Refining a minibinder against 6-carboxy-5,6,7,8-tetrahydropterin synthase

A protein surface that mixes polar and greasy groups poses an awkward problem: a binder has to cover the hydrocarbon while replacing the hydrogen bonds that the polar atoms made with water. The site considered here, on 6-carboxy-5,6,7,8-tetrahydropterin synthase from Bacillota, was such a surface, and its partner was a helical minibinder of 94 residues. All structures and binding outcomes below were computed, and none was measured in an assay.

Target sequence: MSKDGYRLTVKISFSAAHFLREYAGKCSNLHGHTWIAECSVEGSKLNSLGMLIDFHDLEDLVKEVTDEFDHSLINDHPSFSEEGLNPTAENLAWYIYHELEKKVDRSIYDIMVKEITLWESQDAYATYKRKE

Starting binder: NEIVKTPGDRAELERHMKRLREIEERILQKARDKGASQGALDEVKDNFVLVIVMLKQQQDLTATRQVIAELEKILGDPNAAAKASAYLRKLLAQ

Structure prediction before any mutation:
């Protein structure tokens, strides 16, 4: 089923604070970051306007996920609370991937979420993608 | 100080959080228009998110109104970004 394909990537920034729980040998201090979620989708069938998906629609879907964290303490989010994941860049990239995947209605969009690269700073990022 | 207790108080706090984000965006836009570095913009963003988290946790309407009033004065200053960063850092140091 492999054909010629297209890859679209959008970047959405959000500002959120977090701290890492049970971090060995260090004081867990509250830190604020400007995060950039770099989200890539792939597909092969263009719509009647020649697009896999309108960039604005893709941006809106990503924002729906990142808005859960924007201007908040990530540790207060149910998925990152004491009973949830530690809010590392790796776990946050994983979360954004899977939530975006749920939001992409495959009956409307013939695209697949391929990877999330989450920039914690200008110099550091984590990438999540499924193994094939 | 007036602490959030009622649904009306909660609605007021939410309006204040929205106003803080509006002030932040206006400060950032003024800084971008003057050619501020990405590092300077990120410092403003980071300080704003930390103060917003602090104010949400405190649920203190009096303190929140005071922060907004001061930031609105700062927004009118030609050096708004630098003054906002200094003010917000001072709040966080308390």
């Amino acid at each position: 089923m492999s054909k010629d394909g297209y890859r679209l990537t959008v970047k959405i920034s959000f500002s959120a604070a977090h701290f890492l729980r049970e971090y060995a040998g260090k004081c867990s201090n509250l830190h604020g970051h400007t995060w950039i979620a770099e989200c890539s989708v792939e597909g092969s069938k263009l719509n009647s306007l020649g697009m896999l998906i309108d960039f604005h629609d893709l941006e809106d879907l990503v924002k729906e996920v990142t808005d859960e964290f924007d201007h908040s303490l990530i540790n207060d989010h149910p998925s990152f609370s004491e009973e949830g994941l530690n809010p590392t860049a790796e776990n946050l990239a994983w979360y954004i991937y899977h939530e975006l995947e749920k939001k992409v209605d495959r009956s409307i969009y013939d695209i697949m979420v391929k990877e999330i690269t989450l920039w914690e700073s200008q110099d550091a990022y984590a990438t999540y993608k499924r193994k094939e | 100080n007036e602490i959030v207790k009622t649904p009306g108080d909660r609605a007021e706090l939410e309006r204040h959080m929205k106003r803080l984000r509006e002030i932040e965006e206006r400060i950032l836009q003024k800084a971008r228009d003057k050619g501020a570095s990405q590092g300077a913009l990120d410092e403003v963003k980071d300080n704003f998110v930390l103060v917003i988290v602090m104010l949400k946790q405190q649920q203190d309407l009096t303190a929140t109104r005071q922060v907004i009033a001061e930031l609105e004065k700062i927004l009118g200053d030609p050096n708004a970004a630098a003054k906002a960063s200094a003010y917000l850092r001072k709040l966080l140091a308390q």

The target's strands contributed Ser15, Ala16, Ala17, His31, Gly32, His33 and Thr34 to the site, and its loops added Leu30, Asp70, His71, Ser72, Leu73 and Gln122. The binder faced them with Arg21 and Glu24 on its first helix, and Asp46, Val49, Leu50 and Val53 on its second. Every swap was made in the binder, and each variant was built from and compared with the best design so far, called the reference.

Variant 1. The glutamate 24 to histidine variant showed much poorer predicted binding. In the reference, Glu24 lay against the target's His71 and formed a hydrogen bond with it. The variant could not be placed on the target with confidence, so its contacts were unknown, but a neutral ring was plausibly a poor substitute for a flexible carboxylate beside that histidine.

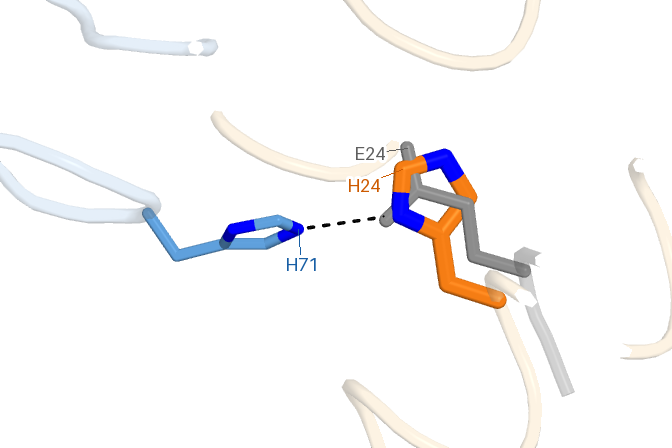
Glutamate 24 to histidine near target His71, with the old side chain in gray, the new one in orange and the target in blue. These views use one predicted model apiece and draw its polar contacts as dashes; the text follows the consensus of the predictions, so the two can differ.

Variant 2. After glutamine 38 to asparagine and valine 49 to isoleucine, predicted affinity stood below that of the reference. Both positions lay on the second helix, where Gln38 grazed the target's Gln122 and Val49 nestled against its Ala16 and His71. No reliable complex emerged. The larger isoleucine may have crowded a snug spot, although the paired swaps could not be judged separately.

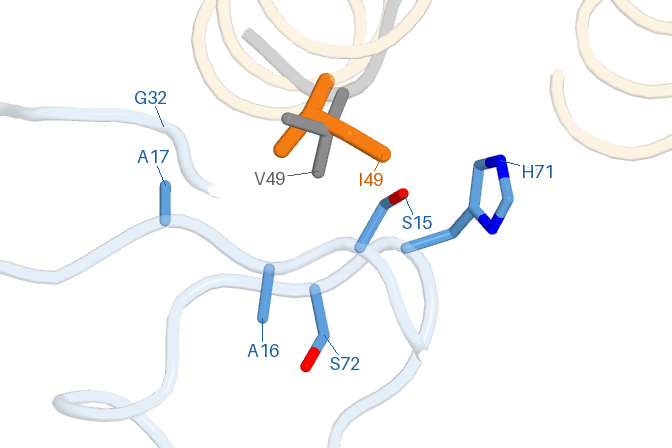
Valine 49 to isoleucine among target Ser15, Ala16, Ala17, Gly32, His71 and Ser72.

Variant 3. In the model, the valine 53 to threonine variant was severely impaired in binding. Val53 had rested on the target's Ser72 and Leu73, whereas the variant's position was uncertain. Threonine keeps the shape of valine but trades a methyl for a hydroxyl, so the loss suggested that this contact needed a nonpolar surface.

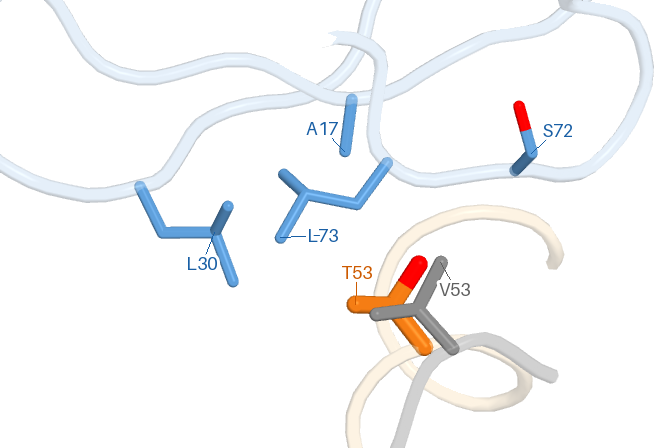
Valine 53 to threonine beside target Ala17, Leu30, Ser72 and Leu73.

Variant 4. Introducing lysine 45 to phenylalanine together with valine 53 to alanine lowered the predicted affinity. Lys45, on the second helix, had only brushed the target's Ser15 and Thr34, and the new complex was not dependably modelled. Alanine would cover less of the target's Ser72 and Leu73 than valine did, but the phenylalanine's share in the outcome was unknown.

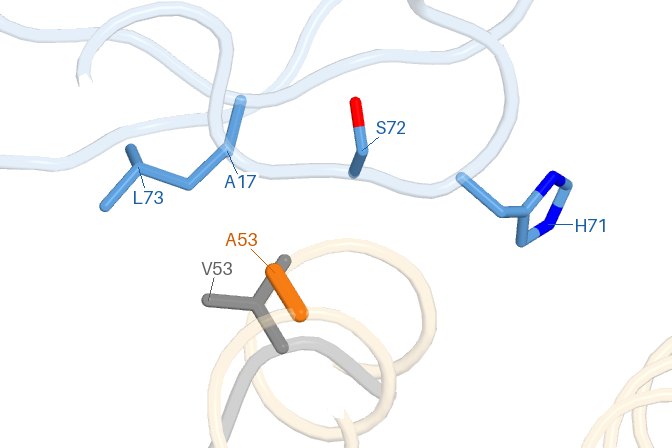
Valine 53 to alanine, shown with target Ala17, His71, Ser72 and Leu73.

Variant 5. Swapping arginine 21 to tyrosine and glutamate 24 to serine was expected to make binding far weaker. Arg21 had formed a salt bridge with the target's Asp70 and leaned on its His71, the hydrogen-bond partner of Glu24. With no trustworthy arrangement for the variant, neither swap could be singled out, though serine was probably too short to reach as glutamate had.

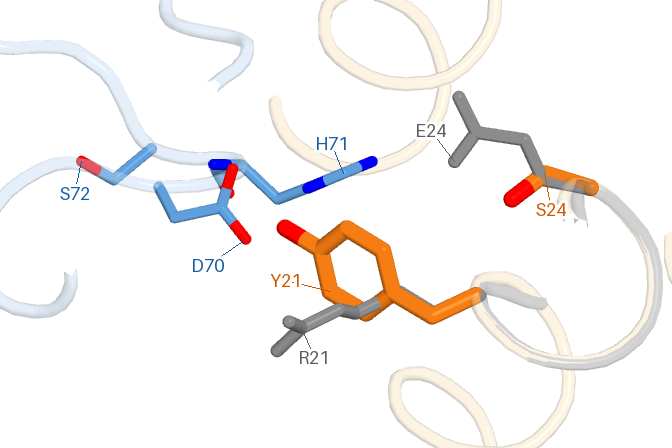
Arginine 21 to tyrosine and glutamate 24 to serine, overlaid on the reference's pose near target Asp70, His71 and Ser72.

Variant 6. Once arginine 21 to glutamate was introduced, the predicted interaction strengthened. Glu21 still lay against the target's His71, but the salt bridge to Asp70 gave way to two negative charges close together. Such a pairing normally repels, so the contacts did not explain the gain. The salt bridge was evidently dispensable in the model, and this variant became the reference.

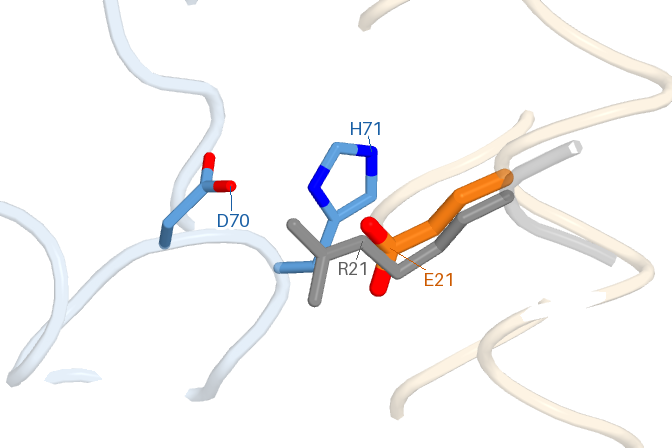
Arginine 21 to glutamate next to target Asp70 and His71.

Variant 7. The glutamate 24 to aspartate variant showed sharply poorer computed binding. The reference held the hydrogen bond from Glu24 to the target's His71, while the variant found no convincing placement. Aspartate carries the same charge on a chain one carbon shorter, which implied that charge alone was insufficient and that reach mattered.

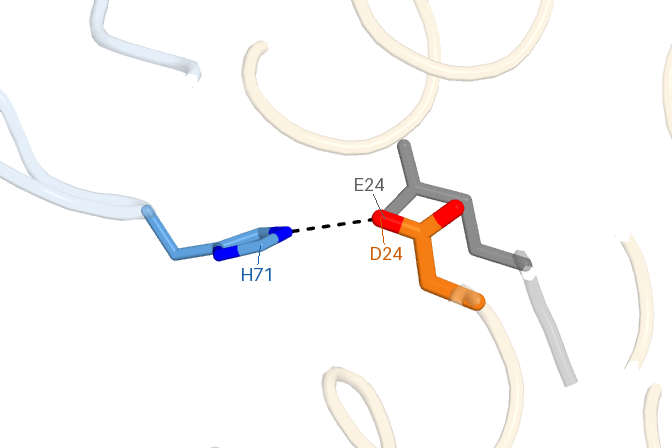
Glutamate 24 to aspartate facing target His71.

Variant 8. Predicted affinity after leucine 50 to glutamate stood far above that of the reference. Leu50 had lain across the target's Leu30, His31 and Gly32. In this model, glutamate gave up the Leu30 contact, kept the other two and added a hydrogen bond to the backbone of Gly32. Glycine leaves its backbone accessible, and satisfying that polar group, which leucine's side chain cannot do, was a likely source of the gain. The swap was carried forward.

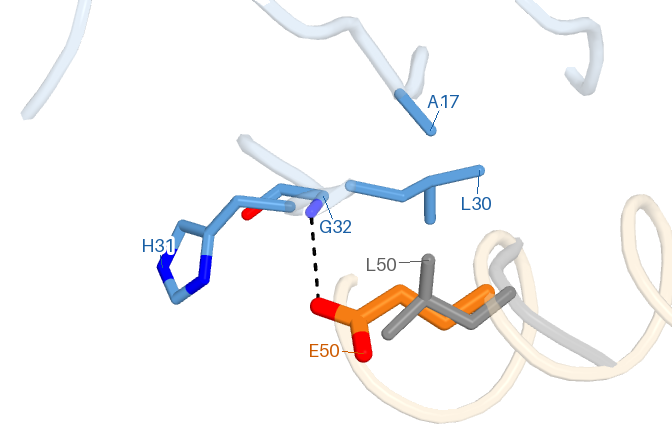
Leucine 50 to glutamate, with target Ala17, Leu30, His31 and Gly32.

Variant 9. For predicted binding, the lysine 45 to asparagine variant was heavily impaired. Lys45 had skimmed the target's Ser13, Ser15 and Thr34, and asparagine still skimmed the last two. So small a change in contacts hardly accounted for the drop, although the lost length or positive charge might have contributed.

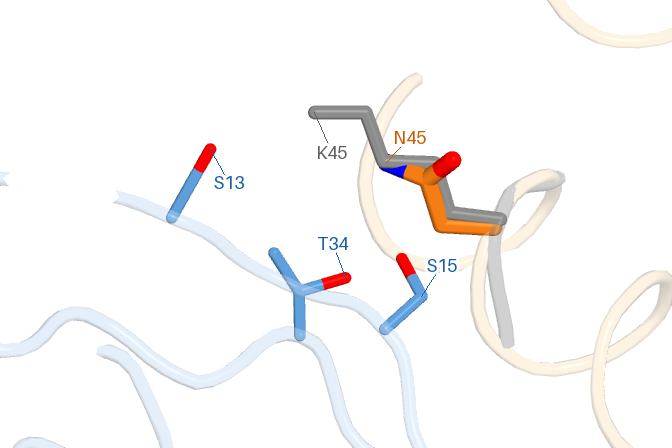
Lysine 45 to asparagine near target Ser13, Ser15 and Thr34.

Variant 10. Introducing glutamate 24 to lysine greatly lowered the modelled affinity. Glu24 had been pressed against the target's His71 and hydrogen-bonded to it, and the lysine variant had no well-defined binding geometry. Lysine has ample length but cannot accept a hydrogen bond. Taken with histidine and aspartate, it pointed to a need for both the carboxylate and the reach of glutamate.

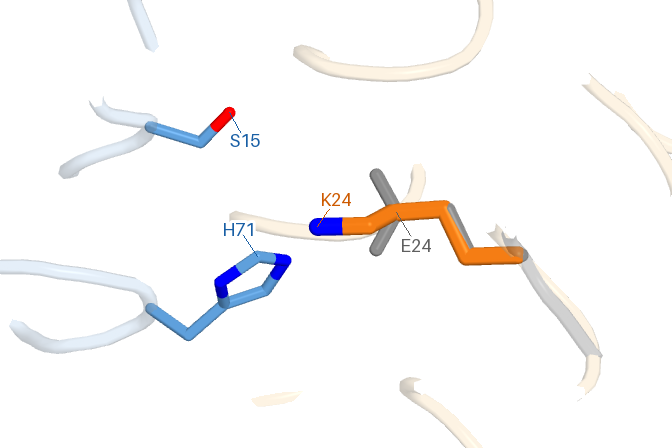
Glutamate 24 to lysine, superimposed on the reference's pose by target Ser15 and His71.

Variant 11. Swapping glycine 39 to histidine was expected to make little difference to binding. On the second helix, both the old and the new residue made only glancing contact with the target's Gln122. This edge of the interface apparently had room for a ring but offered it nothing useful, and the reference kept its glycine.

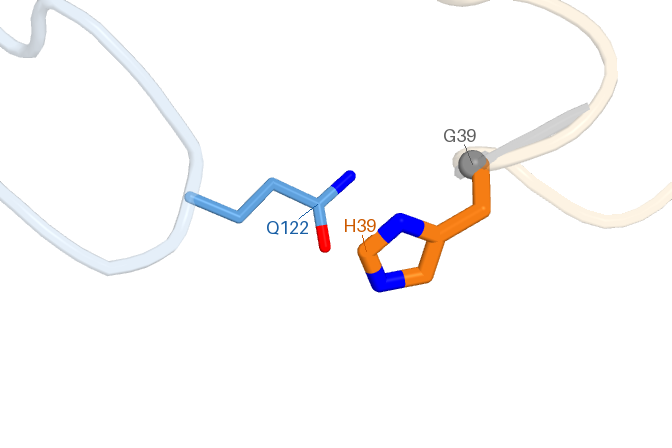
Glycine 39 to histidine near target Gln122.

Variant 12. With valine 49 to asparagine in place, the computed interaction weakened drastically. Val49 had fitted against the target's Ser15, Ala16 and His71, and the variant could not be positioned reliably. Burying an amide is costly unless it finds hydrogen-bond partners. A compact nonpolar residue seemed to suit this spot, a reading also consistent with the earlier isoleucine-containing variant.

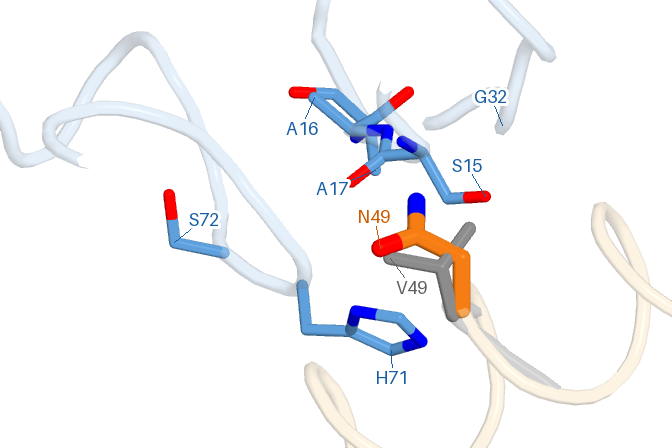
Valine 49 to asparagine, laid onto the reference's pose among target Ser15, Ala16, Ala17, Gly32, His71 and Ser72.

Variant 13. The variant combining lysine 45 to arginine with aspartate 46 to asparagine showed better predicted binding. Arg45 settled against the target's Thr34, which lysine had merely grazed. Asn46 preserved what aspartate had done, resting on the target's Gly32 and His33 and hydrogen-bonding to both the backbone and side chain of Thr34. Closer packing or the removal of a partly buried charge could have helped, but neither swap was tested alone. Both entered the reference.

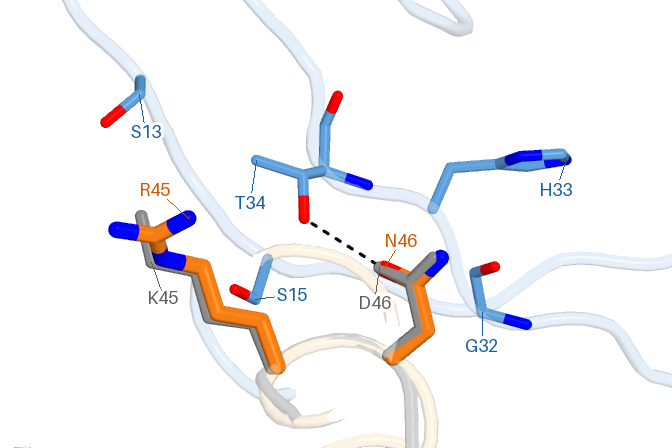
Lysine 45 to arginine and aspartate 46 to asparagine along target Ser13, Ser15, Gly32, His33 and Thr34.

Variant 14. After glutamate 50 to tryptophan and lysine 56 to leucine, modelled affinity stood far below that of the reference. Glu50 had touched the target's Leu30, His31 and Gly32 and bonded to the Gly32 backbone, while Lys56, also on the second helix, donated a hydrogen bond to the backbone of the target's His71. No credible complex was obtained. Neither replacement could bond in the same way, so either or both might have been responsible.

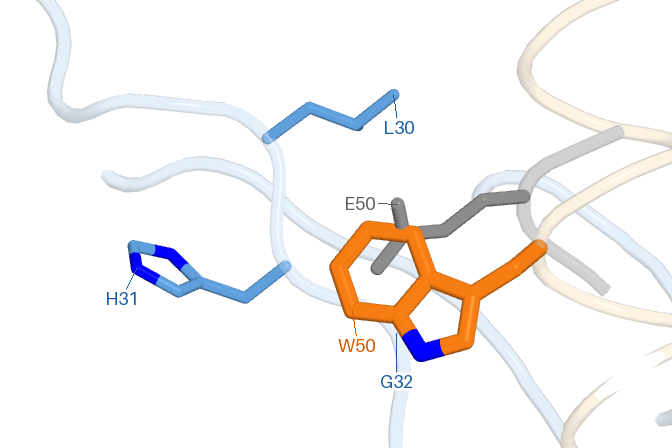
Glutamate 50 to tryptophan beside target Leu30, His31 and Gly32.

Variant 15. In predicted binding, the alanine 81 to glycine variant was essentially unchanged. The position lay on the fourth helix and had no persistent contact with the target before or after. Glycine tends to destabilize helices, but no such cost was apparent in the outcome. The swap was not retained.

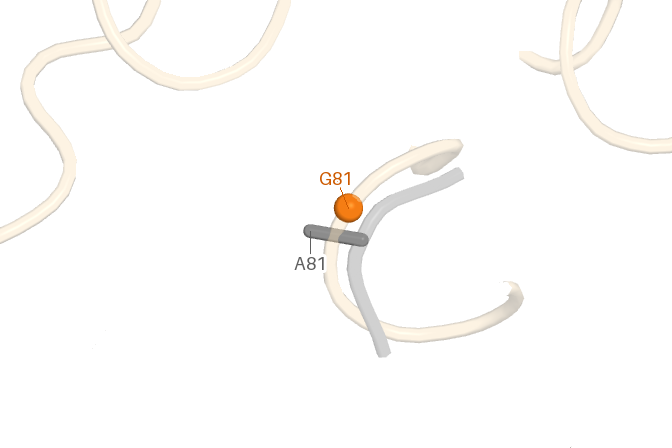
Alanine 81 to glycine, with no target residue close enough to be drawn.

Variant 16. Introducing arginine 45 to asparagine steeply lowered the computed affinity. Arg45 had rested on the target's Thr34, whereas Asn45 formed hydrogen bonds with its Ser15 and Thr34. These looked attractive on paper and did not explain the loss, though a new hydrogen bond may merely replace one made with water. Asparagine had now fared badly against both lysine and arginine, suggesting a preference for a long, positively charged side chain.

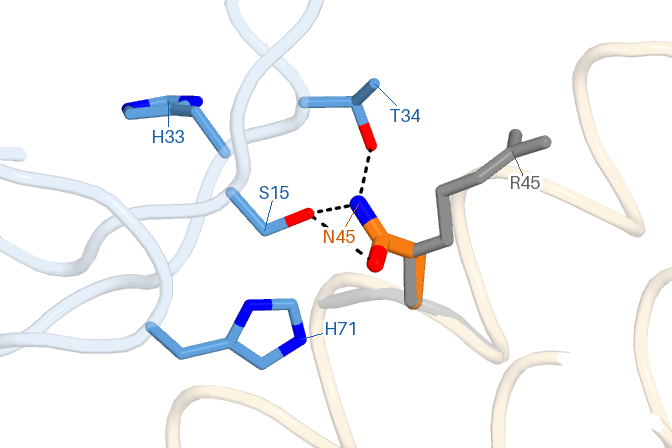
Arginine 45 to asparagine, with target Ser15, His33, Thr34 and His71.

Variant 17. Swapping lysine 56 to glutamine was predicted to make binding much weaker. The hydrogen bond from Lys56 to the backbone of the target's His71 was present in the reference, but the variant's placement was too uncertain to read. Glutamine can also donate hydrogen bonds, so lysine's extra reach or charge probably mattered. Changing this position could also have been enough to account for variant 14.

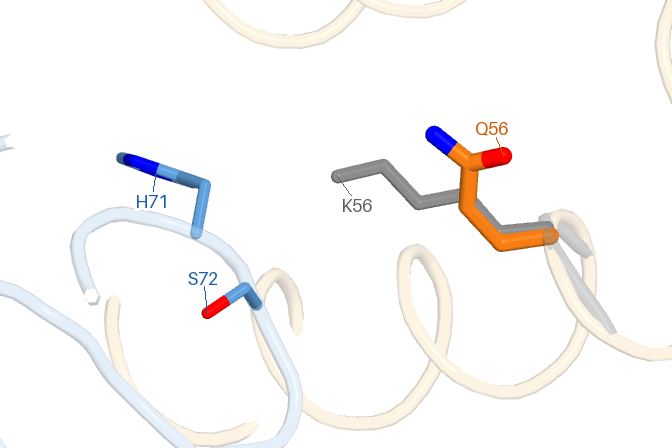
Lysine 56 to glutamine, overlaid on the reference's pose near target His71 and Ser72.

Variant 18. Once lysine 90 to glutamate was introduced, the modelled interaction persisted largely unaltered. Neither residue, out on the fourth helix, kept up any contact with the target, which probably explained why even a charge reversal was tolerated. The reference stayed as it was.

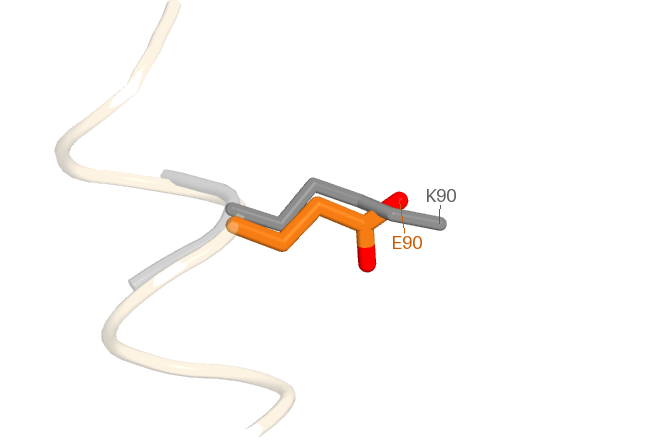
Lysine 90 to glutamate, too far from the target for any of its residues to appear.

The best design overall was variant 13, which carried arginine 21 to glutamate, lysine 45 to arginine, aspartate 46 to asparagine and leucine 50 to glutamate. It was predicted to bind far better than the starting design, with a confidently modelled interface.

Final binder: NEIVKTPGDRAELERHMKRLEEIEERILQKARDKGASQGALDEVRNNFVEVIVMLKQQQDLTATRQVIAELEKILGDPNAAAKASAYLRKLLAQ

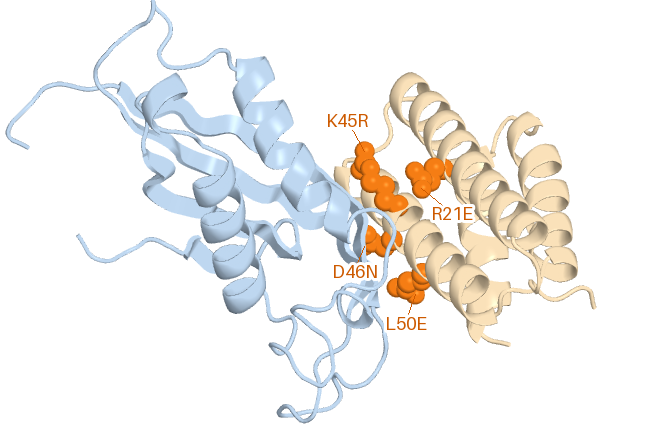
The final complex, with the target in pale blue, the binder in pale orange and the side chains that differ from the start as orange spheres.

Taken together, the predictions favored a binder that surrounded the target's His71 and met the nearby strand backbone with polar groups. Around His71, they favored a full-length glutamate at binder position 24 for the side chain and lysine at 56 for the backbone, with Ile52 packed alongside. Glutamate was preferred to arginine at 21, for reasons the contacts left open. Along the strand, they favored glutamate at 50 for the target's Gly32 backbone, and the pairing of a long, basic Arg45 with a hydrogen-bonding Asn46 at its Thr34. The binder's Gln38 and Asp42 met the target's Gln122, though neither was tested alone.

Between these polar contacts, the models favored compact, nonpolar valines, at 49 against the target's Ser15, Ala16 and His71 and at 53 against its Ser72 and Leu73. The changes to avoid were polar replacements for those valines, shorter side chains at 45 and 56, and any of the tested substitutes for Glu24. The swaps tried at binder positions 39, 81 and 90 offered no predicted benefit.